# Nanobody recognition of an Acetobacter DUF218 domain-containing protein

The target is a DUF218 domain-containing protein from Acetobacter; the sequence shown may be one domain of it.

Target, numbered sequentially from its first residue: MTPIIIFGAALRPDGSATETLRRRIAAAVAHGWRIGDALYVPTGGVPQSGVTEAQVMTALLLDAGIARDAILPEDRAGDTCDSVLICSDMLRELGHRGPVSIVTSDFHMMRCAAMALFAGWRITRVPATALHPRGRAWRMWVWAREFPATAWDVALVVLWRAGVMKTP

Starting nanobody, numbered the same way: QVQLQESGGGLVQAGGSLRLSCAASGITISDGRVAWYRQTPGKQRERIAIIQPGGKITYVDSVKGRFTISRDDAKNTMYLQMNSLIPEDTAVYYCNLLTIEGGEMESFWGRGTQVTVSS

Predicted complex (target, then binder):
Amino acid sequence: MTPIIIFGAALRPDGSATETLRRRIAAAVAHGWRIGDALYVPTGGVPQSGVTEAQVMTALLLDAGIARDAILPEDRAGDTCDSVLICSDMLRELGHRGPVSIVTSDFHMMRCAAMALFAGWRITRVPATALHPRGRAWRMWVWAREFPATAWDVALVVLWRAGVMKTP
Amino acid sequence: QVQLQESGGGLVQAGGSLRLSCAASGITISDGRVAWYRQTPGKQRERIAIIQPGGKITYVDSVKGRFTISRDDAKNTMYLQMNSLIPEDTAVYYCNLLTIEGGEMESFWGRGTQVTVSS
Repeated sequence: MTPIIIFGAALRPDGSATETLRRRIAAAVAHGWRIGDALYVPTGGVPQSGVTEAQVMTALLLDAGIARDAILPEDRAGDTCDSVLICSDMLRELGHRGPVSIVTSDFHMMRCAAMALFAGWRITRVPATALHPRGRAWRMWVWAREFPATAWDVALVVLWRAGVMKTP
Repeated sequence: QVQLQESGGGLVQAGGSLRLSCAASGITISDGRVAWYRQTPGKQRERIAIIQPGGKITYVDSVKGRFTISRDDAKNTMYLQMNSLIPEDTAVYYCNLLTIEGGEMESFWGRGTQVTVSS
């Protein structure tokens, strides 16, 4: 059993999946086909029109033919850091000590992967391809956001590992 | 444009056999995950047999040893051989194709074929 953590993305206002989220699910399903014996862990608990990211992703996984017993949703996380901390506790309670696969969009991978590494996991990165090639301005905006967010989230993970901060 | 069409359903006595076929047009089945599902009234559609990309075949316990899923890529058709049928197998049977291309996942369904097993 190999866990595949699938990080949520913002839902549309009506609660439906964005293309970003659909591409993450596609990447997770394709990865699961390659490795076999996968446990899918969709994570994200921010509600939109009465549904969470994890609930929407679970529906997409079920529609893709993934068995319900191969899906372990995490629907309480309020942000990416919460996702890493909560999923880490869940997997350790199941007794998992091996590697985890990380599924997120290519532009977000540095942040998710860094947090998982500092949470103590060995990881396999499984990027979902971005919707469109973007110009230099968009890439600069992403880097301007993701670098400080990564530093902040890694600091929170370190505090959590030290016992200073509790899992949310 | 993309169509999956089931055939081979019908009425059969308990202990009998049927072979379901599902022909695909507008898409090639060879790169996808192929599956058969069934649905009884008032219940959720259940996946009963799959062939993964790469050829691994899985069955739900209730049909193991009685049903056989197969595919013929040259005819672009998938099959379900159903033997030793019991009344509990009565359902609408659907074929399903799941593909992932260009980072996009798509699922295609047939319209379903009724299988009725009389006691």

The structures here are computed, and each outcome is a predicted change in binding, not a measured one.

## CDR1 and CDR3 beside Trp33 and Arg23

The first trial combined Arg33Pro + Gly103Ser, and the pair was predicted to be severely damaging. Binder Arg33, in the first variable loop (CDR1), had packed against the target's Trp33, and its side chain had hydrogen-bonded to the backbone of the target's Ala64. Gly103, in the third loop (CDR3), had only grazed the target's Arg23 and Ala26. The changed complex could not be placed reliably, so its new contacts are unknown. Proline has no side-chain group able to replace arginine's hydrogen bond, which probably contributed, but the two mutations were not separated. The starting design remained the running best.

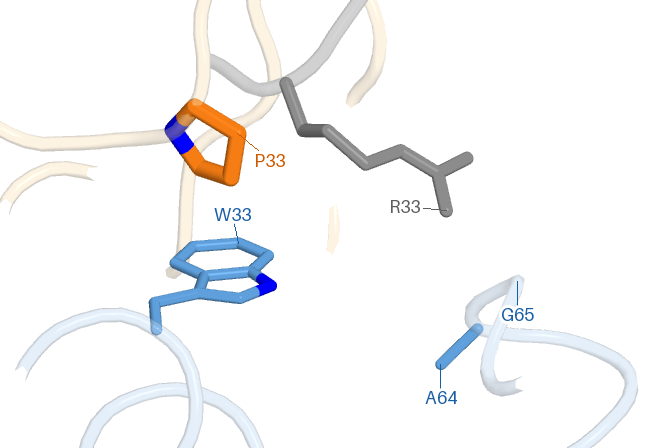
Close-up of Arg33Pro near the target's Trp33, Ala64 and Gly65, with the old side chain gray, the new one orange and the target's residues blue. The close-ups each come from a single predicted structure, whose polar contacts are dashed; the discussion ignores those that don't recur across predictions.

The second trial paired Ile100Thr + Gly103Asp, which was predicted to be damaging by a plain margin, though less so than the first pair. In CDR3, Ile100 had packed against the target's Ala26, Val29, Ala30 and Trp33; Thr100 kept only Trp33. Asp103 gained contact with the target's Arg23 and hydrogen bonds to both the side chain and the backbone of Thr129. Those new polar contacts did not make up the difference, perhaps because the smaller, more polar Thr100 gave up much of a greasy contact. The running best was unchanged.

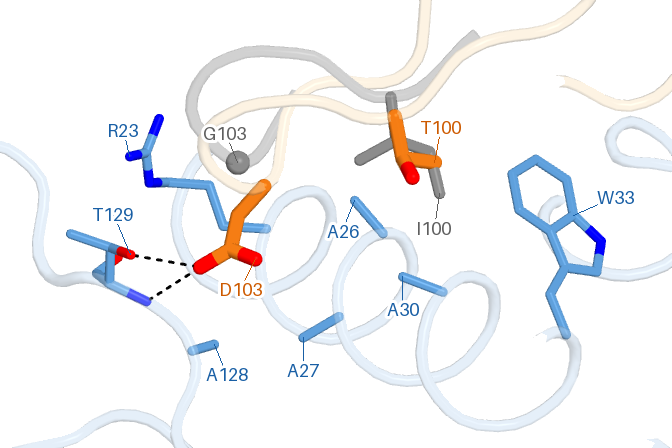
Close-up of Ile100Thr and Gly103Asp beside the target's Arg23, Ala26, Ala30, Trp33 and Thr129.

## Leu98 and the loops around it

Next came Pro53Gly + Leu98Ser, also predicted to be heavily damaging. Pro53, in the second loop (CDR2), had packed on the target's Trp33, while Leu98, in CDR3, had covered the target's Ala64. No dependable arrangement emerged for the variant, so what replaced those contacts cannot be said. Both mutations removed nonpolar bulk from positions facing nonpolar target surface, a likely weakness, but the trial could not divide the blame. The starting design stayed in place.

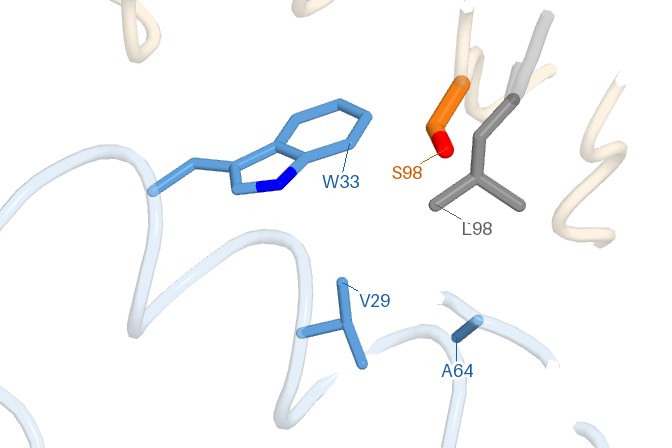
Close-up of Leu98Ser near the target's Val29, Trp33 and Ala64.

The fourth trial tested Gly32Asn alone, and it was predicted to be tolerated, with binding essentially unchanged. This CDR1 position had no lasting contact with the target before the mutation, and none after it. A side chain that met nothing on the target would be expected to matter little, which fits the result. With no gain to carry forward, the running best kept Gly32.

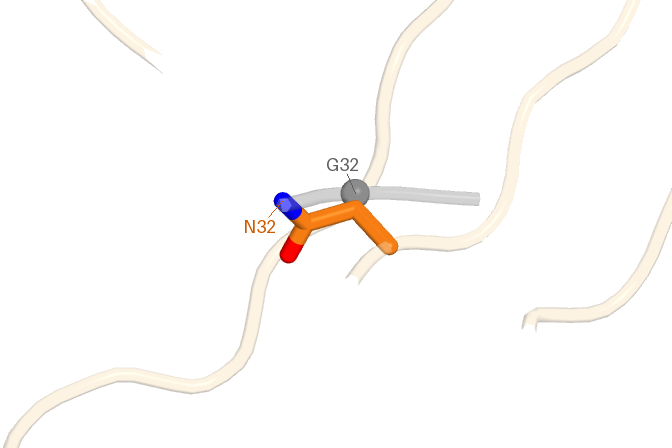
Close-up of Gly32Asn, where no target residue is close enough to be drawn.

Leu98Asp + Gly103Asp followed, and this double mutation was predicted to be severely damaging. It placed two negative charges in CDR3, one where Leu98 had packed on the target's Ala64 and one where Gly103 had only skimmed the target's Arg23 and Ala26. The model gave no trustworthy view of the altered interface. A charged group is a poor substitute for leucine against alanine, so Leu98Asp is a reasonable suspect, but no more than that. The running best did not change.

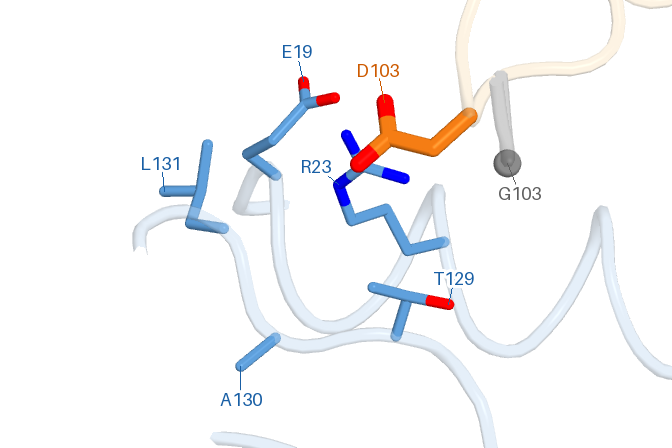
Close-up of Gly103Asp, laid onto the earlier design's pose, near the target's Glu19, Arg23, Thr129, Ala130 and Leu131.

## The middle of CDR3 and Gln52

Ile100Leu + Glu104Asp was the sixth trial, and together the mutations were predicted to be strongly damaging. Leu100 held on to every target residue that Ile100 had touched: Ala26, Val29, Ala30 and Trp33. At position 104, the glutamate had formed a salt bridge with the target's Arg23 while sitting near the target's like-charged Glu19. Asp104 lost the salt bridge but kept the unfavorable neighbor. Nearby, binder Met105 exchanged its contact with the target's Val29 for one with Ile25. Aspartate's shorter side chain may explain the lost salt bridge, although Ile100Leu cannot be cleared without a separate test. The running best stood.

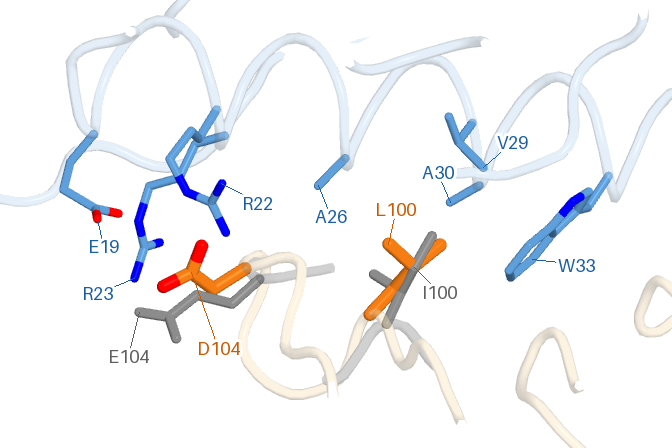
Close-up of Ile100Leu and Glu104Asp beside the target's Glu19, Arg23, Ala26, Val29, Ala30 and Trp33.

The seventh trial joined Gln52Trp + Leu98Asp and was predicted to be severely damaging. Gln52, in CDR2, had made only slight contact with the target's Trp33, whereas Leu98 had packed on the target's Ala64. The variant's contacts could not be read with any confidence. Aspartate again put a charge where a nonpolar side chain had met alanine, a plausible source of trouble, while the effect of the large Trp52 remained unresolved. Neither mutation was kept.

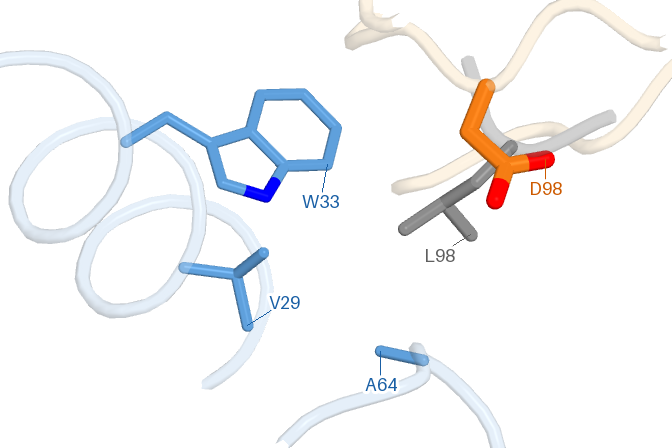
Close-up of Leu98Asp near the target's Val29, Trp33 and Ala64.

## The later positions of CDR2 and CDR3

Ile57Thr + Ser107Asp was tried next, and the pair was predicted to be clearly advantageous. Position 57 lies in CDR2 and position 107 in CDR3, and neither had a steady target contact before or after the change. The one recorded shift was a loss: Met105 no longer packed on the target's Val29. The contacts therefore do not explain the improvement, nor do they show which mutation supplied it. Both were carried forward in a new running best.

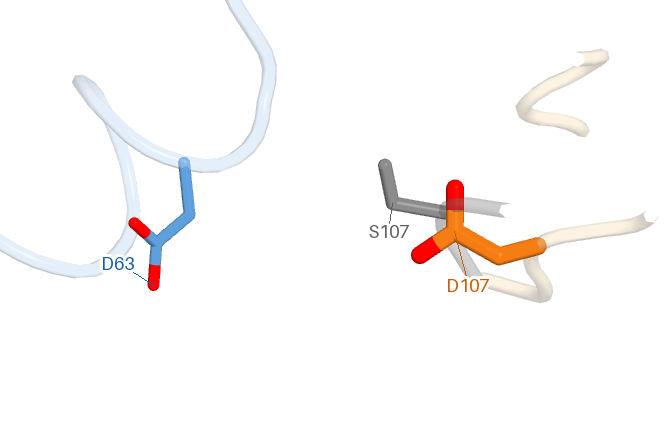
Close-up of Ser107Asp with the target's Asp63.

## Trp33 and the loops that meet it

On that background, Gln52Arg + Gly103Thr was predicted to be severely damaging. In the updated running best, Gln52 hydrogen-bonded to the target's Trp33, and Gly103 lightly touched the target's Arg23, Ala26 and Thr129. The model did not settle on a dependable interface for the variant. Arginine is larger than glutamine and carries a charge, so it may not have suited the same space, but Gly103Thr could equally have contributed. The running best kept Gln52 and Gly103.

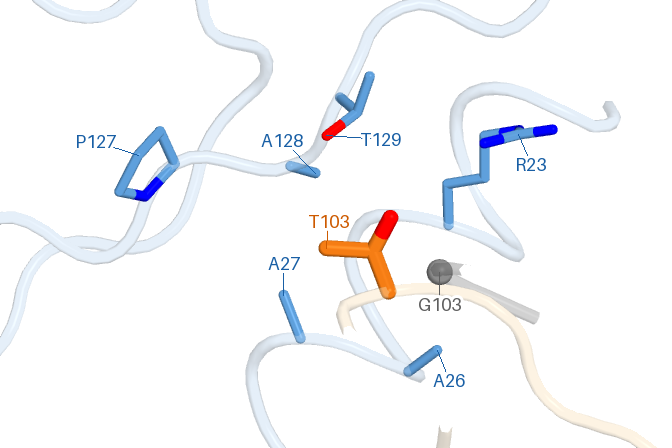
Close-up of Gly103Thr near the target's Arg23, Ala26, Ala27, Pro127, Ala128 and Thr129.

The tenth trial, Arg33Tyr + Gly102Ala, was likewise predicted to be highly damaging. Arg33 had been packing on the target's Trp33 and Ala64, with its side chain hydrogen-bonded to the backbone of Ala64. Gly102, in CDR3, had used its own backbone to hydrogen-bond to the target's Arg23. The replacement contacts were too uncertain to describe. Tyrosine's rigid aromatic ring may have been a poor stand-in for arginine's flexible chain, but the added methyl group at position 102 was never tested apart from it. Both mutations were dropped.

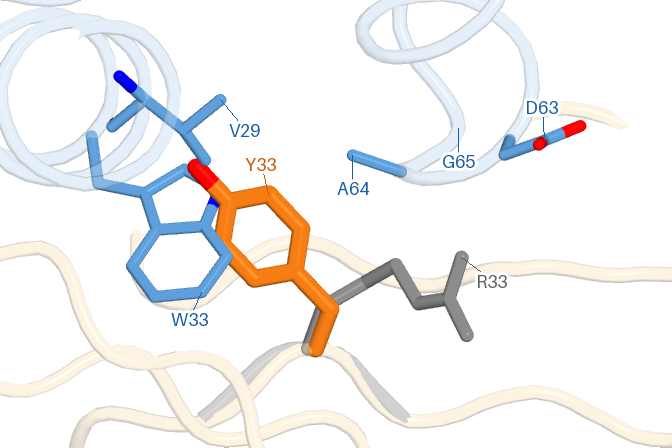
Close-up of Arg33Tyr, laid onto the earlier design's pose, near the target's Val29, Trp33, Asp63, Ala64 and Gly65.

Leu98Ser + Ile100Asp then altered two nonpolar CDR3 positions at once, and was predicted to be severely damaging. Leu98 had packed on the target's Ala64, and Ile100 had spanned the target's Ala26, Val29, Ala30 and Trp33. No reliable contacts were available for the new side chains. Replacing both greasy groups with polar or charged ones probably weakened the match to this mostly nonpolar surface, though their shares remain unknown. The running best was retained.

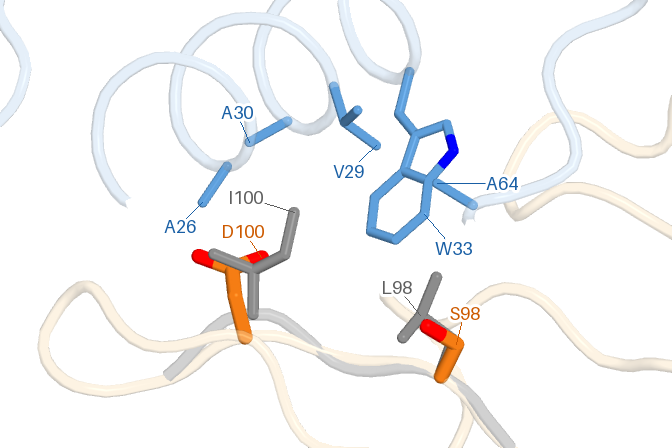
Close-up of Leu98Ser and Ile100Asp, laid onto the earlier design's pose, near the target's Ala26, Val29, Ala30, Trp33 and Ala64.

In the twelfth trial, Gln52Trp + Gly103Leu was predicted to be severely damaging. The mutations replaced the residue hydrogen-bonded to the target's Trp33 and the glycine lying close to the target's Arg23, Ala26 and Thr129. How the variant might have met the target was unclear. Both new side chains were much larger than the old ones, so crowding is possible, but neither mutation can be singled out. The running best again went forward unaltered.

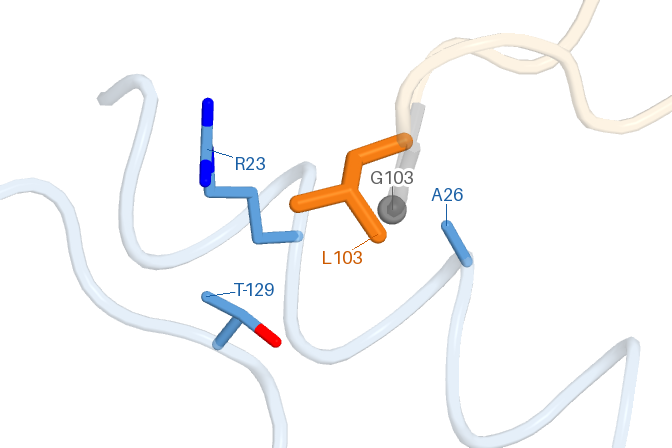
Close-up of Gly103Leu near the target's Arg23, Ala26 and Thr129.

## Position 33 and its neighbors

Arg33Gln was tested by itself and was predicted to be clearly advantageous. Gln33 still packed on the target's Trp33, and its side chain still hydrogen-bonded to the backbone of Ala64, although the packing on Ala64 disappeared. Around it, Gln52 exchanged its hydrogen bond with the target's Trp33 for packing, and Glu104 began to pack on the target's Arg23. The result suggests that a neutral polar side chain could do this job without arginine's positive charge. Gln33 joined the new running best.

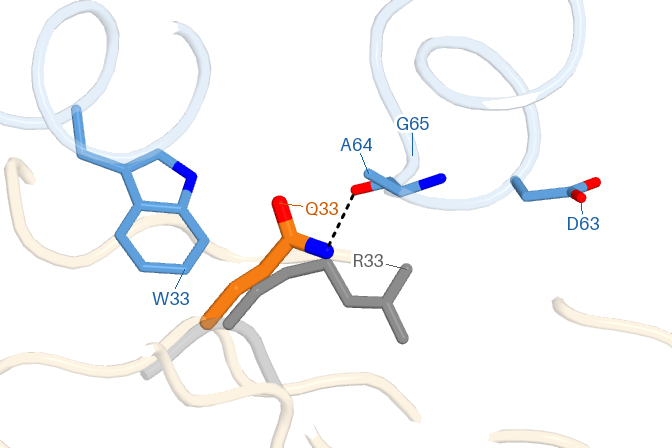
Close-up of Arg33Gln near the target's Trp33, Asp63, Ala64 and Gly65.

Asp31Asn + Leu98Pro came next and was predicted to be severely damaging. Asp31, in CDR1, had barely met the target's Trp33, while Leu98 now packed on both Trp33 and Ala64. The new contacts could not be determined. Since Leu98 had much more to lose, its replacement by the smaller proline is the likelier cause, but the pairing leaves that unproven. Asp31 and Leu98 stayed in the running best.

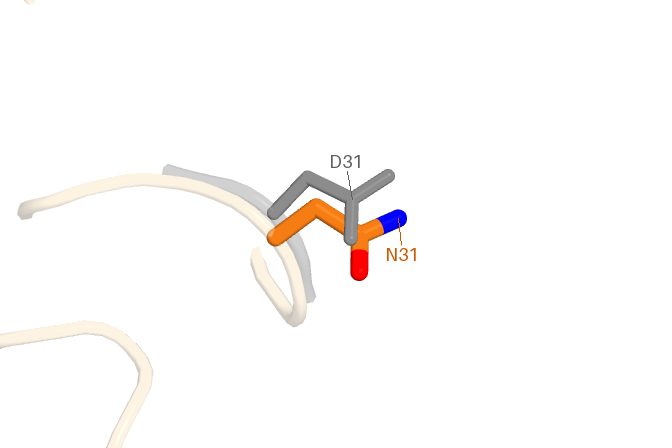
Close-up of Asp31Asn, laid onto the earlier design's pose, where no target residue is close enough to be drawn.

## CDR1 and CDR2 near Trp33 and Ile35

The combination Gly32Asn + Gly54Leu was predicted to be clearly advantageous. Position 32 made only marginal contact with the target's Trp33 before and after. In CDR2, Gly54 had been similarly peripheral, but Leu54 packed on the target's Ile35. Glu104 gave up its packing on the target's Arg23. A nonpolar side chain meeting isoleucine offers a sensible reason for the gain, and Gly32Asn alone had been neutral in the starting design. That points toward Gly54Leu without proving it, because the background had since changed. Both mutations entered the running best.

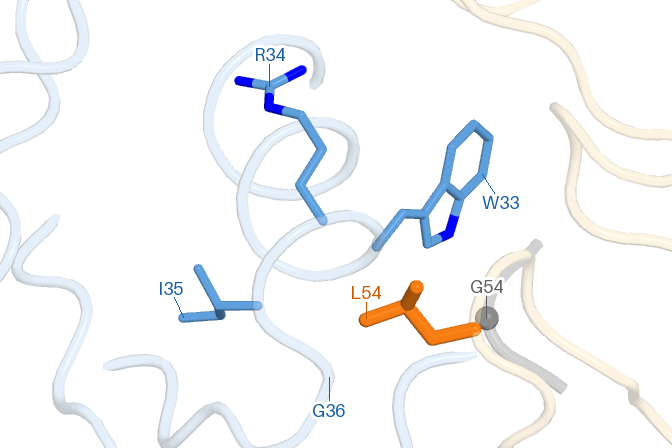
Close-up of Gly54Leu near the target's Trp33, Arg34, Ile35 and Gly36.

Gln52Tyr, a single mutation, was predicted to be severely damaging. Gln52 had packed on the target's Trp33; Tyr52 lost that contact and instead hydrogen-bonded through its side chain to the backbone of the target's Gly65. The new bond evidently did not compensate in the prediction. Tyrosine's greater size may have prevented it from using glutamine's place beside Trp33. Gln52 was kept.

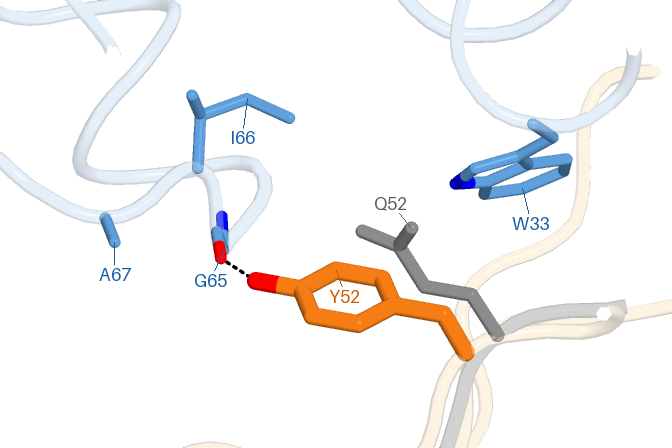
Close-up of Gln52Tyr near the target's Trp33, Gly65, Ile66 and Ala67.

## Gln33 and Leu98 at Ala64

Gln33Leu + Leu98Glu was predicted to be severely damaging. Gln33 had packed on the target's Trp33 and hydrogen-bonded to the backbone of Ala64, while Leu98 had packed on both residues. The changed interface was not resolved well enough to interpret. The swap took the polar group from position 33 and put a charge at position 98, reversing the character of each site, which may account for the loss without assigning it to either mutation. The running best was left as it was.

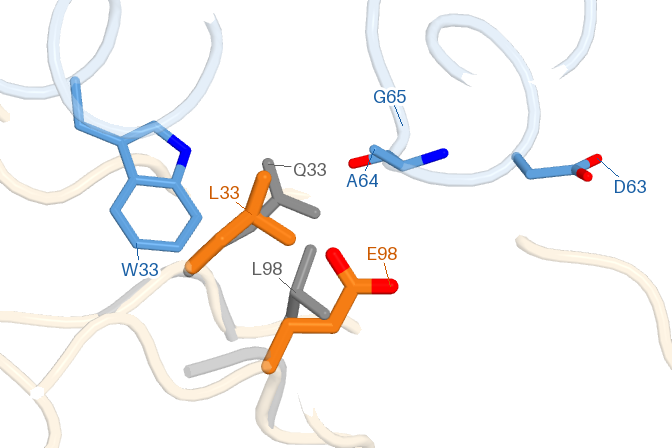
Close-up of Gln33Leu and Leu98Glu, laid onto the earlier design's pose, near the target's Trp33, Asp63, Ala64 and Gly65.

## The final design

The overall best was the design that combined Ile57Thr, Ser107Asp, Arg33Gln, Gly32Asn and Gly54Leu. Its predicted advantage over the starting nanobody was large.

Final nanobody: QVQLQESGGGLVQAGGSLRLSCAASGITISDNQVAWYRQTPGKQRERIAIIQPLGKTTYVDSVKGRFTISRDDAKNTMYLQMNSLIPEDTAVYYCNLLTIEGGEMEDFWGRGTQVTVSS

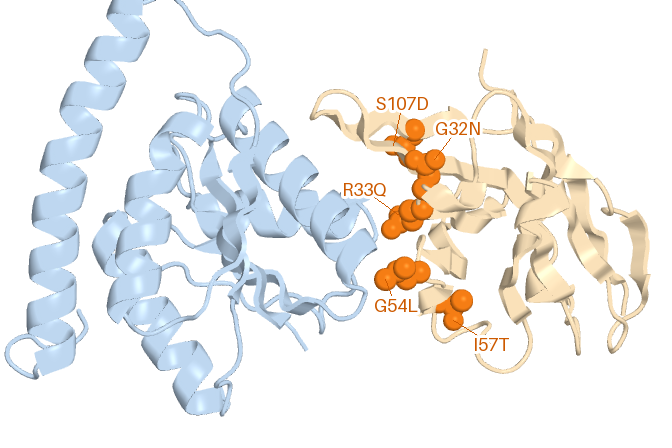
The whole final complex, with the target pale blue, the binder pale orange and the side chains that differ from the start shown as orange spheres.

## What this target wants from a binder

The predictions favored a nonpolar core in CDR3. Leu98 met the target's Trp33 and Ala64, and Ile100 met Ala26, Val29, Ala30 and Trp33. Serine, aspartate, proline and glutamate at position 98 all appeared in strongly damaging pairs, so keeping leucine was the safer choice, although no trial isolated it. At position 100, threonine, aspartate and even leucine also appeared only in damaging pairs; the leucine result is the hardest to assign, because its contacts were preserved.

Position 33 favored a neutral polar side chain that could reach the backbone of Ala64. Glutamine outperformed arginine in a direct test, while proline, tyrosine and leucine fared badly in combinations. Position 52 favored glutamine: tyrosine failed alone, and the other larger replacements, tryptophan and arginine, failed in pairs. At position 54, leucine was promising against the target's Ile35.

Glu104 was best retained for its salt bridge with the target's Arg23, with the caution that its only replacement was tested alongside another mutation. Gly102 and Gly103 were also safer unchanged, but every test of them was paired. Position 32 had room for asparagine, and the gain from Ile57Thr + Ser107Asp remained useful but unexplained. Overall, the predictions advised against placing charge or lost bulk at Leu98, or oversized side chains at Gln52.